User: The target is acyl carrier protein from Betaproteobacteria.

Target sequence: MDILTVIRDFLHDRLEIDPATIQPETTLAELQIDSLMLVELIFECEDKFHVTFERDTPAPKNIGELVVIVEEFIAESKKTEQT

Starting nanobody, numbered sequentially along the chain: QVQLVESGGGLVQAGGSLRLSCAASGSSSIPEVMGWYRQAPGKQRDFLAVINSGGRTDYADSVKGRFTISRDNAKNTAYLQMNSLKVEDTAVYYCAAIDGYFSGKSYWGQGTQVTVSS

Predicted structure:
């Protein structure tokens, strides 16, 4: 499952946002995503991809930056043994 | 490092209530966000509720009005009050925590079984 689709499904399910309107350049501020919702999205990604989040990184401004951060997080998690 | 210990699960009749607790230990600071999820056999894990250190909450639509999340920051403990339980609420209930909003580490408990009988 690709990461953009996971993010779109989350936003549709939780905020009733049309997934087609969510593009990489769409800002989190435009979508009114607050810090609590971002944590919820992190937990969703951890569950979907079977990883545990552990990063020291700035919060993304837009969906594209969020996708990149999640991709890097998953790639780093695959370098360690997972169970 | 933080350890999460869930309690309060068990067997309950449909229409009944349970209160789950999740104690966080092993850190000098309180987790910024605590939350509850559940997973029924053969299904993906479902979001239920989250609460931040200031007491702001968010709930899944499926449990609004029946479930209430709260926390006691002095005890580093989150609670999930579950009312009007249904057979479909049967699942393993997991506590989760994160010690920062984006920078930090997330933690998950071992889970506690809740079984609702008709």
């Amino acid at each position: 499952m690709d990461i953009l689709t996971v993010i779109r499904d989350f936003l549709h399910d939780r905020l009733e946002i049309d997934p087609a309107t969510i593009q990489p350049e769409t800002t989190l501020a435009e979508l009114q995503i607050d810090s609590l919702m971002l944590v919820e999205l992190i937990f969703e990604c951890e569950d979907k991809f079977h990883v545990t989040f552990e990063r020291d990184t700035p919060a993304p401004k837009n969906i594209g930056e969020l996708v990149v951060i999640v991709e890097e997080f998953i790639a780093e998690s695959k370098k360690t043994e997972q169970t | 490092q933080v350890q999460l210990v869930e309690s309060g699960g068990g067997l309950v009749q449909a229409g009944g209530s349970l209160r789950l607790s999740c104690a966080a230990s092993g850190s000098s600071s309180i987790p910024e966000v605590m939350g509850w999820y559940r997973q029924a056999p053969g299904k993906q894990r479902d979001f239920l509720a989250v609460i931040n250190s200031g007491g702001r909450t968010d709930y899944a639509d499926s449990v609004k009005g029946r479930f209430t999340i709260s926390r006691d920051n002095a005890k580093n403990t989150a609670y999930l009050q579950m009312n009007s339980l249904k057979v479909e609420d049967t699942a393993v209930y997991y506590c989760a925590a994160i010690d920062g909003y984006f920078s930090g580490k997330s933690y998950w408990g071992q889970g506690t079984q809740v079984t609702v009988s008709s």

Reply: Every structure and outcome here comes from computation, not from measurement.

User: What does F102P, in the binder's CDR3, do?

Reply: It is expected to hurt. F102 rests against the target's L38, I42, T57, A59, P60, L66 and I69, a mostly hydrophobic patch. Proline offers less surface and restricts the backbone, which may matter here, but the variant has no reliable pose to check.

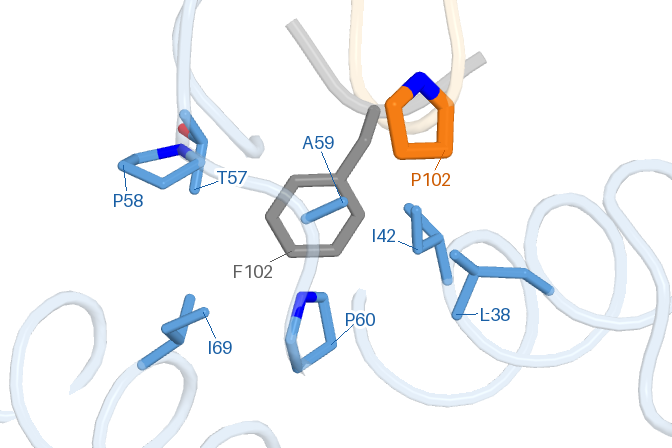
F102P near the target's L38, I42 and P60, with the old side chain gray, the new one orange and target residues blue. Here and below, any dashes link polar atoms that lie close in one sampled model; only those that persist from model to model count as bonds in the text.

User: And A97I with F102M, both in CDR3?

Reply: The modelled interaction gets weaker. The binder's A97 only grazes the target's F43, while methionine at 102 replaces a well-packed ring with a flexible chain. The pose is uncertain, and either mutation could be responsible.

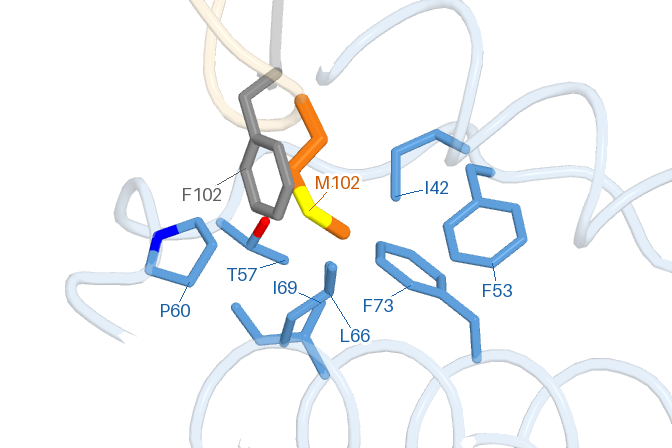
F102M near the target's I42, F53, P60 and I69.

User: What about S106Y, late in CDR3?

Reply: This is expected to hurt. S106 hydrogen-bonds to the target's E46 and to the backbone of its F53. Tyrosine may be too bulky for that arrangement, though its placement is unresolved.

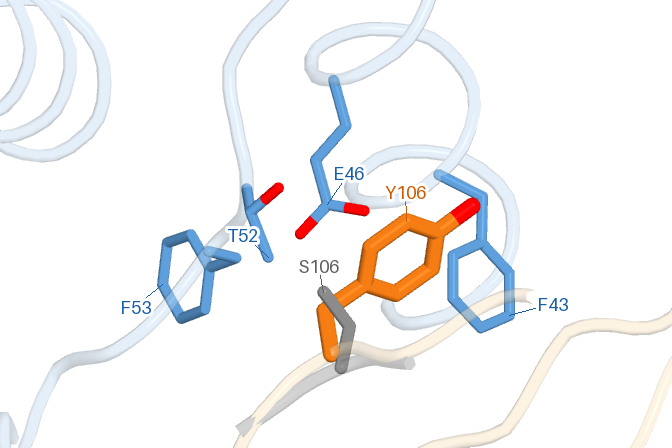
S106Y laid onto the earlier pose, beside the target's F43, E46 and F53.

User: How does I98R, in CDR3, fare?

Reply: The modelled interaction gets stronger, making this the current lead. Arginine keeps isoleucine's packing on the target's V39 and F43, adds I42 and hydrogen-bonds to the F53 backbone, while the binder's S106 loses one bond to that backbone. A long aliphatic stem with a polar tip seems to suit helical hydrophobic residues bordered by a loop.

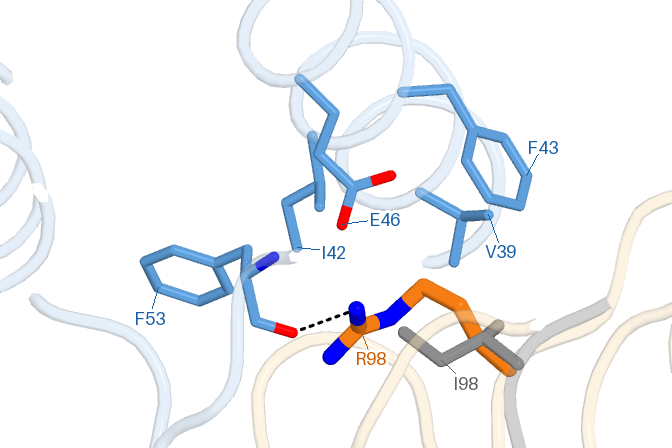
I98R among the target's V39, I42, F43 and F53.

User: What if the current lead takes S53T in CDR2 and F102P?

Reply: The modelled interaction is essentially unchanged, so neither is kept. Binder position 53 makes no lasting contact either way, and proline shrinks the broad contact at 102 to the target's A59 alone. The binder's R98 and G104 lose bonds to the target backbone, but framework Y37 bonds to the target's E44 and joins R45 against its D47, perhaps compensating.

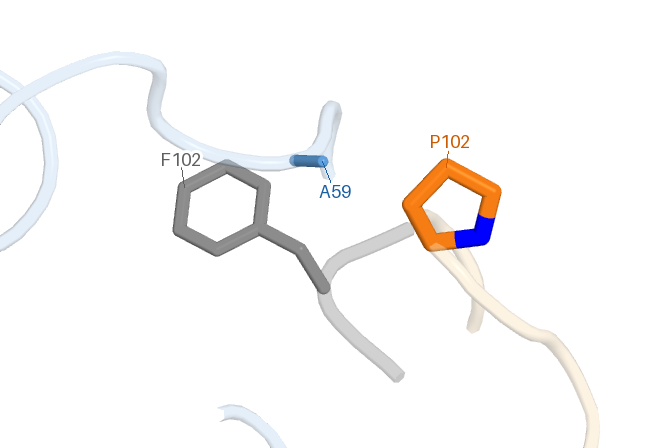
F102P beside the target's A59, with the old binder laid onto the new pose.

User: And Y101E with F102P?

Reply: The pair is expected to help and joins I98R in the current lead. E101 keeps tyrosine's packing on the target's S35, L36 and V39, and adds hydrogen bonds to S35 and the L36 backbone. Carboxylates often suit the exposed backbone NH groups at the start of a helix, which may explain the gain. P102 touches only the target's L38 and A59, and the binder's R45 gains a salt bridge to D47. Neither mutation can be credited alone.

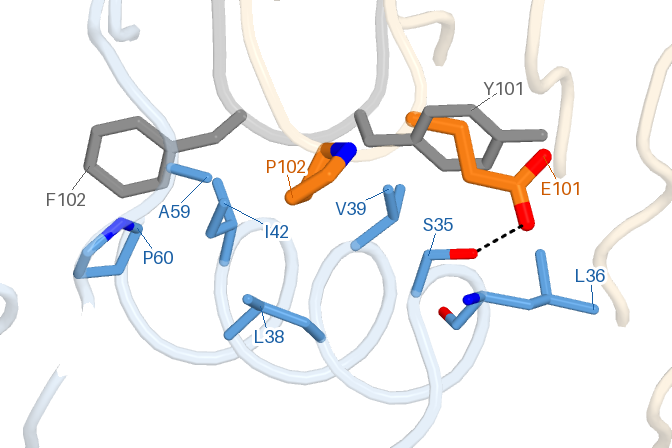
Y101E and F102P near the target's S35, L36, L38, V39 and A59.

User: What happens with G104R in CDR3?

Reply: The modelled interaction gets much weaker, with no dependable pose. G104 uses its backbone to hydrogen-bond with the target's loop residue T57. Such a close approach may depend on glycine's small size or flexibility.

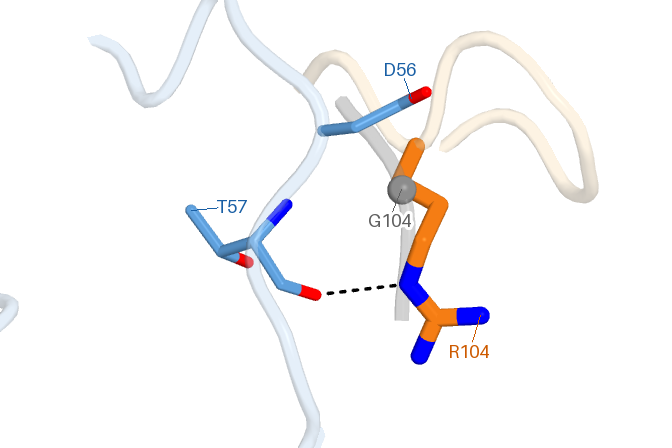
G104R near the target's D56 and T57.

User: How about R98Y?

Reply: It is expected to hurt badly. In the current lead, R98 lies along the target's V39, I42 and F43 and bonds to T57. A rigid ring probably cannot follow the same path, though the variant's pose is too uncertain to tell.

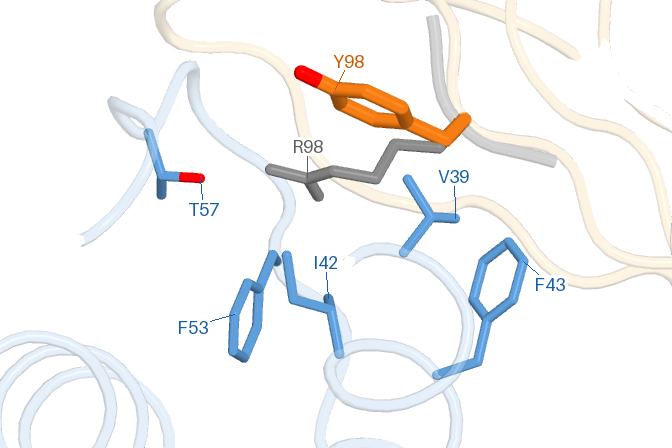
R98Y laid onto the earlier pose, near the target's V39, I42, F43 and T57.

User: What does P31F do in CDR1?

Reply: The modelled interaction strengthens, and P31F is carried forward. Neither residue touches the target consistently, and the binder loses R98's bond to T57 and E101's packing on L36. The contacts do not explain the gain, although a change in CDR1's shape is possible.

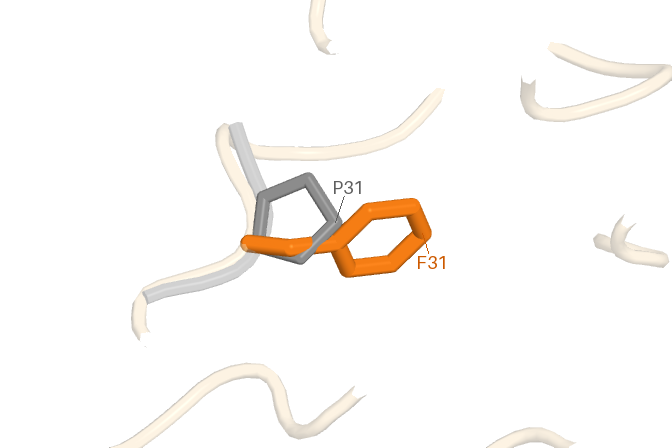
P31F, with no target residue close enough to be drawn.

User: And P102F with S103M, in CDR3?

Reply: Together they are expected to hurt greatly. F102 adds the target's I42, P60 and L66 to proline's contacts, and M103 adds D56 to serine's contact with P58. However, the binder's E101 loses its bond to the L36 backbone, and G104 loses its bonds to T57. The extra packing may displace the loop, with the blame unclear between the mutations.

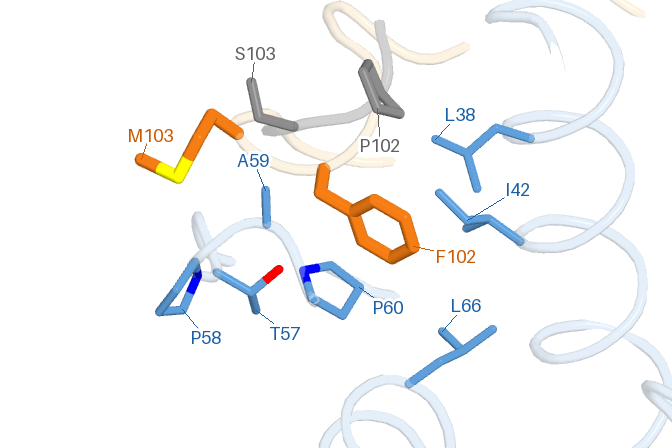
P102F and S103M near the target's L38, I42, P58 and P60.

User: What about A97M?

Reply: The modelled interaction weakens sharply, and no pose is trustworthy. Since alanine hardly reaches the target's F43, little direct contact is at stake. A larger side chain might instead disturb the base of CDR3, which would also fit the A97I variant.

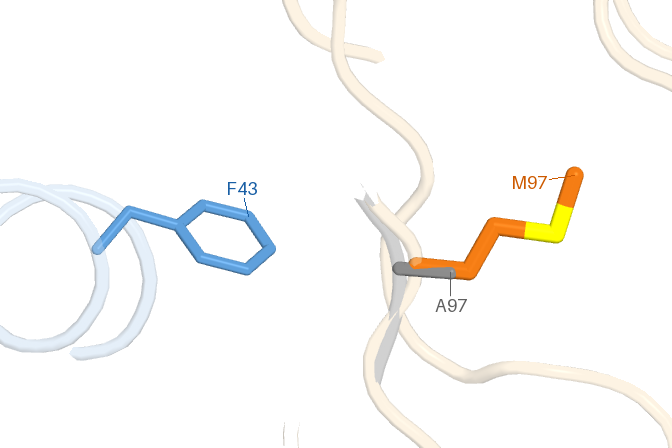
A97M laid onto the earlier pose, near the target's F43.

User: How does R56E, in CDR2, compare?

Reply: It is expected to make no real difference, and R56 stays. A salt bridge with the target's D34 gives way to two neighboring negative charges, while packing on L36 remains. That bridge apparently contributes little, perhaps because water screens it.

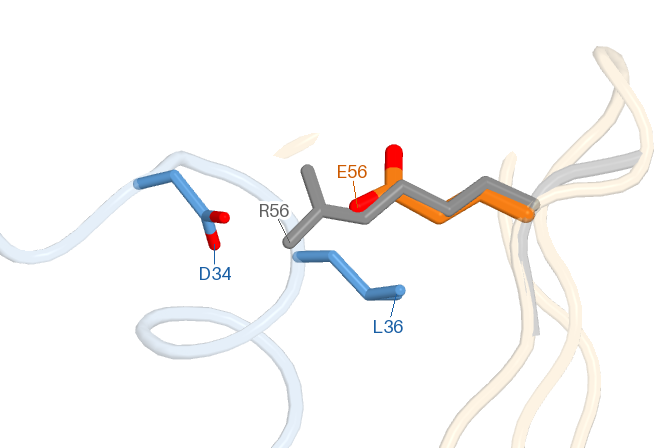
R56E beside the target's D34 and L36.

User: And R56S with E101Y?

Reply: The modelled interaction becomes far weaker. S56 loses the bridge to the target's D34 and only brushes L36. Y101 still bonds to the target's S35 and packs on S35 and V39, but lacks glutamate's bond to the L36 backbone. The tolerance of R56E points toward position 101, though lost packing at 56 could also matter.

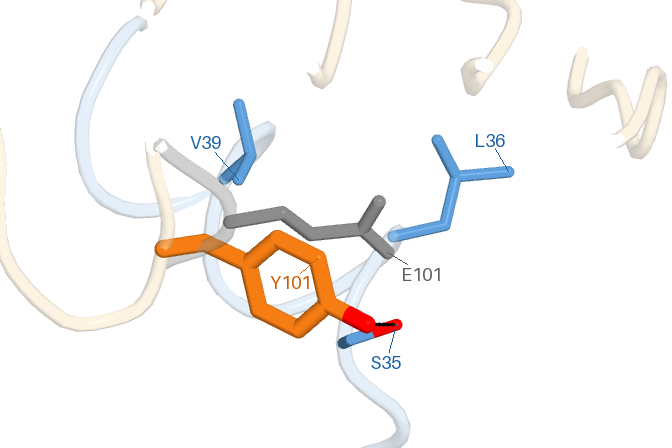
E101Y near the target's S35, L36 and V39.

User: What does G104N do?

Reply: It is expected to hurt considerably. Glycine's backbone bonds to the target's D56 and T57, whereas asparagine bonds only to the T57 backbone. The binder's E101 also loses its bonds to S35 and L36, suggesting that a side chain at 104 shifts the wider loop.

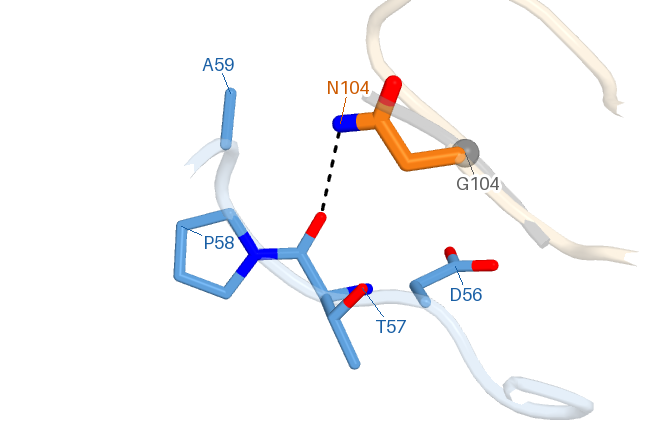
G104N beside the target's D56, T57, P58 and A59.

User: How does P102W fare?

Reply: The modelled interaction gets much weaker. Tryptophan reaches beyond the target's L38 and A59 to residues including I42, F53, P60, L66 and I69, and bonds to the T57 and P58 backbones. Yet the binder's E101 loses its L36 bond, and G104 switches its backbone pairing from T57 to R55. In this version of CDR3, filling the patch seems to cost better-placed bonds.

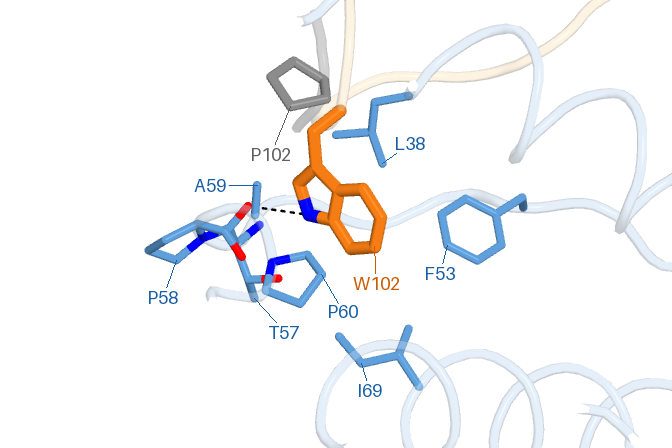
P102W among the target's L38, F53, T57, P58 and I69.

User: And G104V?

Reply: Valine is expected to hurt a great deal. It keeps the backbone pairing with the target's T57 and packs on I42, F53, T57 and A59, but the D56 bond goes. The binder's R98 and V50 leave the target's F43, and E32 replaces E101 in bonding to S35. As with arginine and asparagine, added bulk probably unsettles the fit.

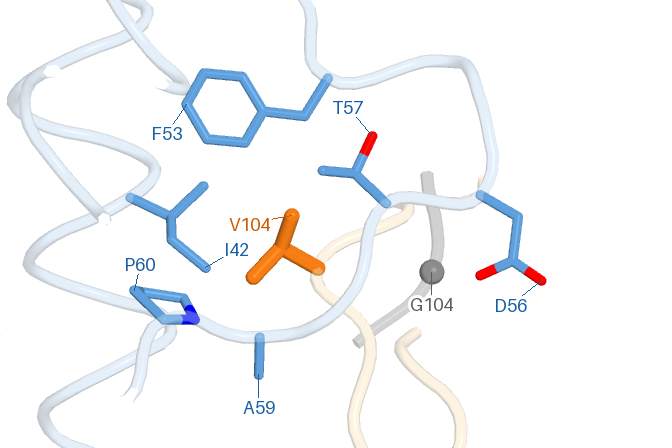
G104V near the target's I42, F53, T57 and A59.

User: What about R98N with G100N, both in CDR3?

Reply: The modelled interaction is greatly weakened. The shorter N98 keeps the target's V39 and F43 but misses I42, while N100 presses on V39, which glycine only skims. The binder's E101 loses its hold on S35 and L36. Either lost reach at 98 or lost flexibility at 100 could be the cause.

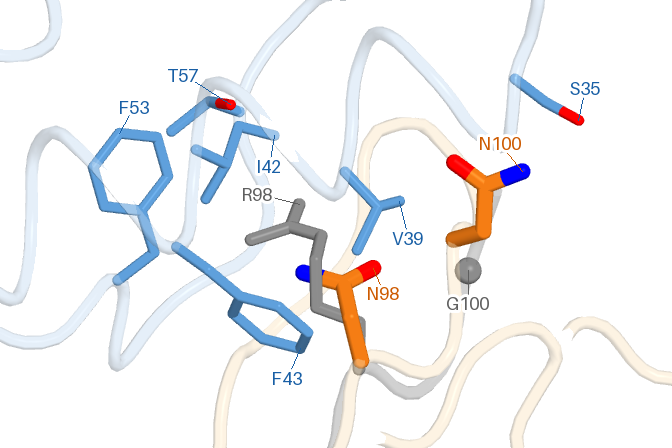
R98N and G100N near the target's S35, V39, I42 and F43.

User: And S106N?

Reply: It is expected to hurt. Asparagine keeps serine's bonds to the target's E46 and F53 backbone and adds packing on F43, E46 and F53. The binder's R98 regains its T57 bond but leaves I42, and E101 leaves V39. As with tyrosine, a larger residue may crowd this site.

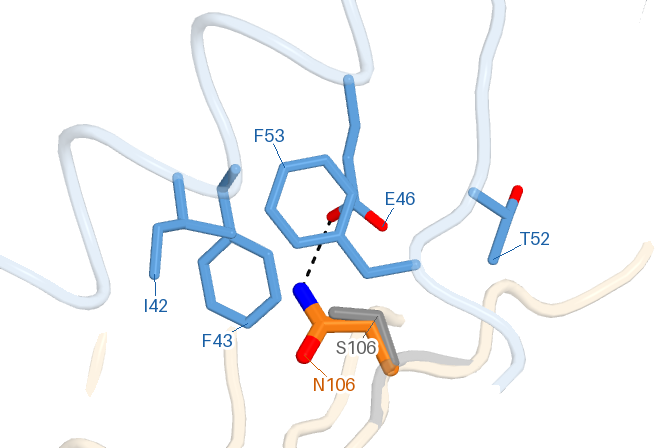
S106N beside the target's F43, E46 and F53.

User: Which design is best overall, and what does this target want?

Reply: The best carries P31F, I98R, Y101E and F102P. Its modelled interaction is far stronger than the starting design's, and its interface is confidently predicted.

Final sequence: QVQLVESGGGLVQAGGSLRLSCAASGSSSIFEVMGWYRQAPGKQRDFLAVINSGGRTDYADSVKGRFTISRDNAKNTAYLQMNSLKVEDTAVYYCAARDGEPSGKSYWGQGTQVTVSS

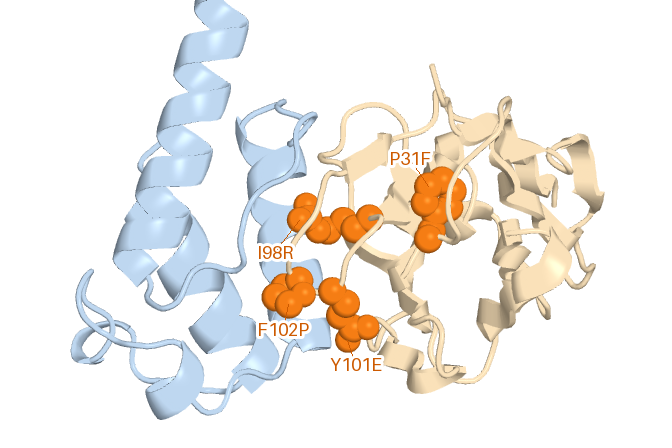
The final complex, with the target pale blue, the binder pale orange and side chains that differ from the start as orange spheres.

The predictions favor covering the target's helical L36, V39, I42 and F43 while hydrogen-bonding on either side. At binder position 98, they favor arginine's long, flexible chain. Glutamate at 101 bonds to the target's S35 and L36 backbone and is favored together with proline at 102, although proline alone hurts the starting design. Glycine at 104 pairs with the target's D56 and T57, and a small serine at 106 bonds to E46 and F53. Phenylalanine at 31 is favored for reasons the contacts leave open.

The binder's V33, Y37, F47, V50 and W108 supply further packing, and R45 bridges to the target's D47, but no variant tests these positions. Charge at binder position 56 appears to matter little.

The predictions argue against enlarging binder positions 97, 104 or 106, against tyrosine at 98, and against large aromatics at 102 once E101 is present. Extra packing repeatedly fares worse when it disrupts CDR3's hydrogen bonds to the target.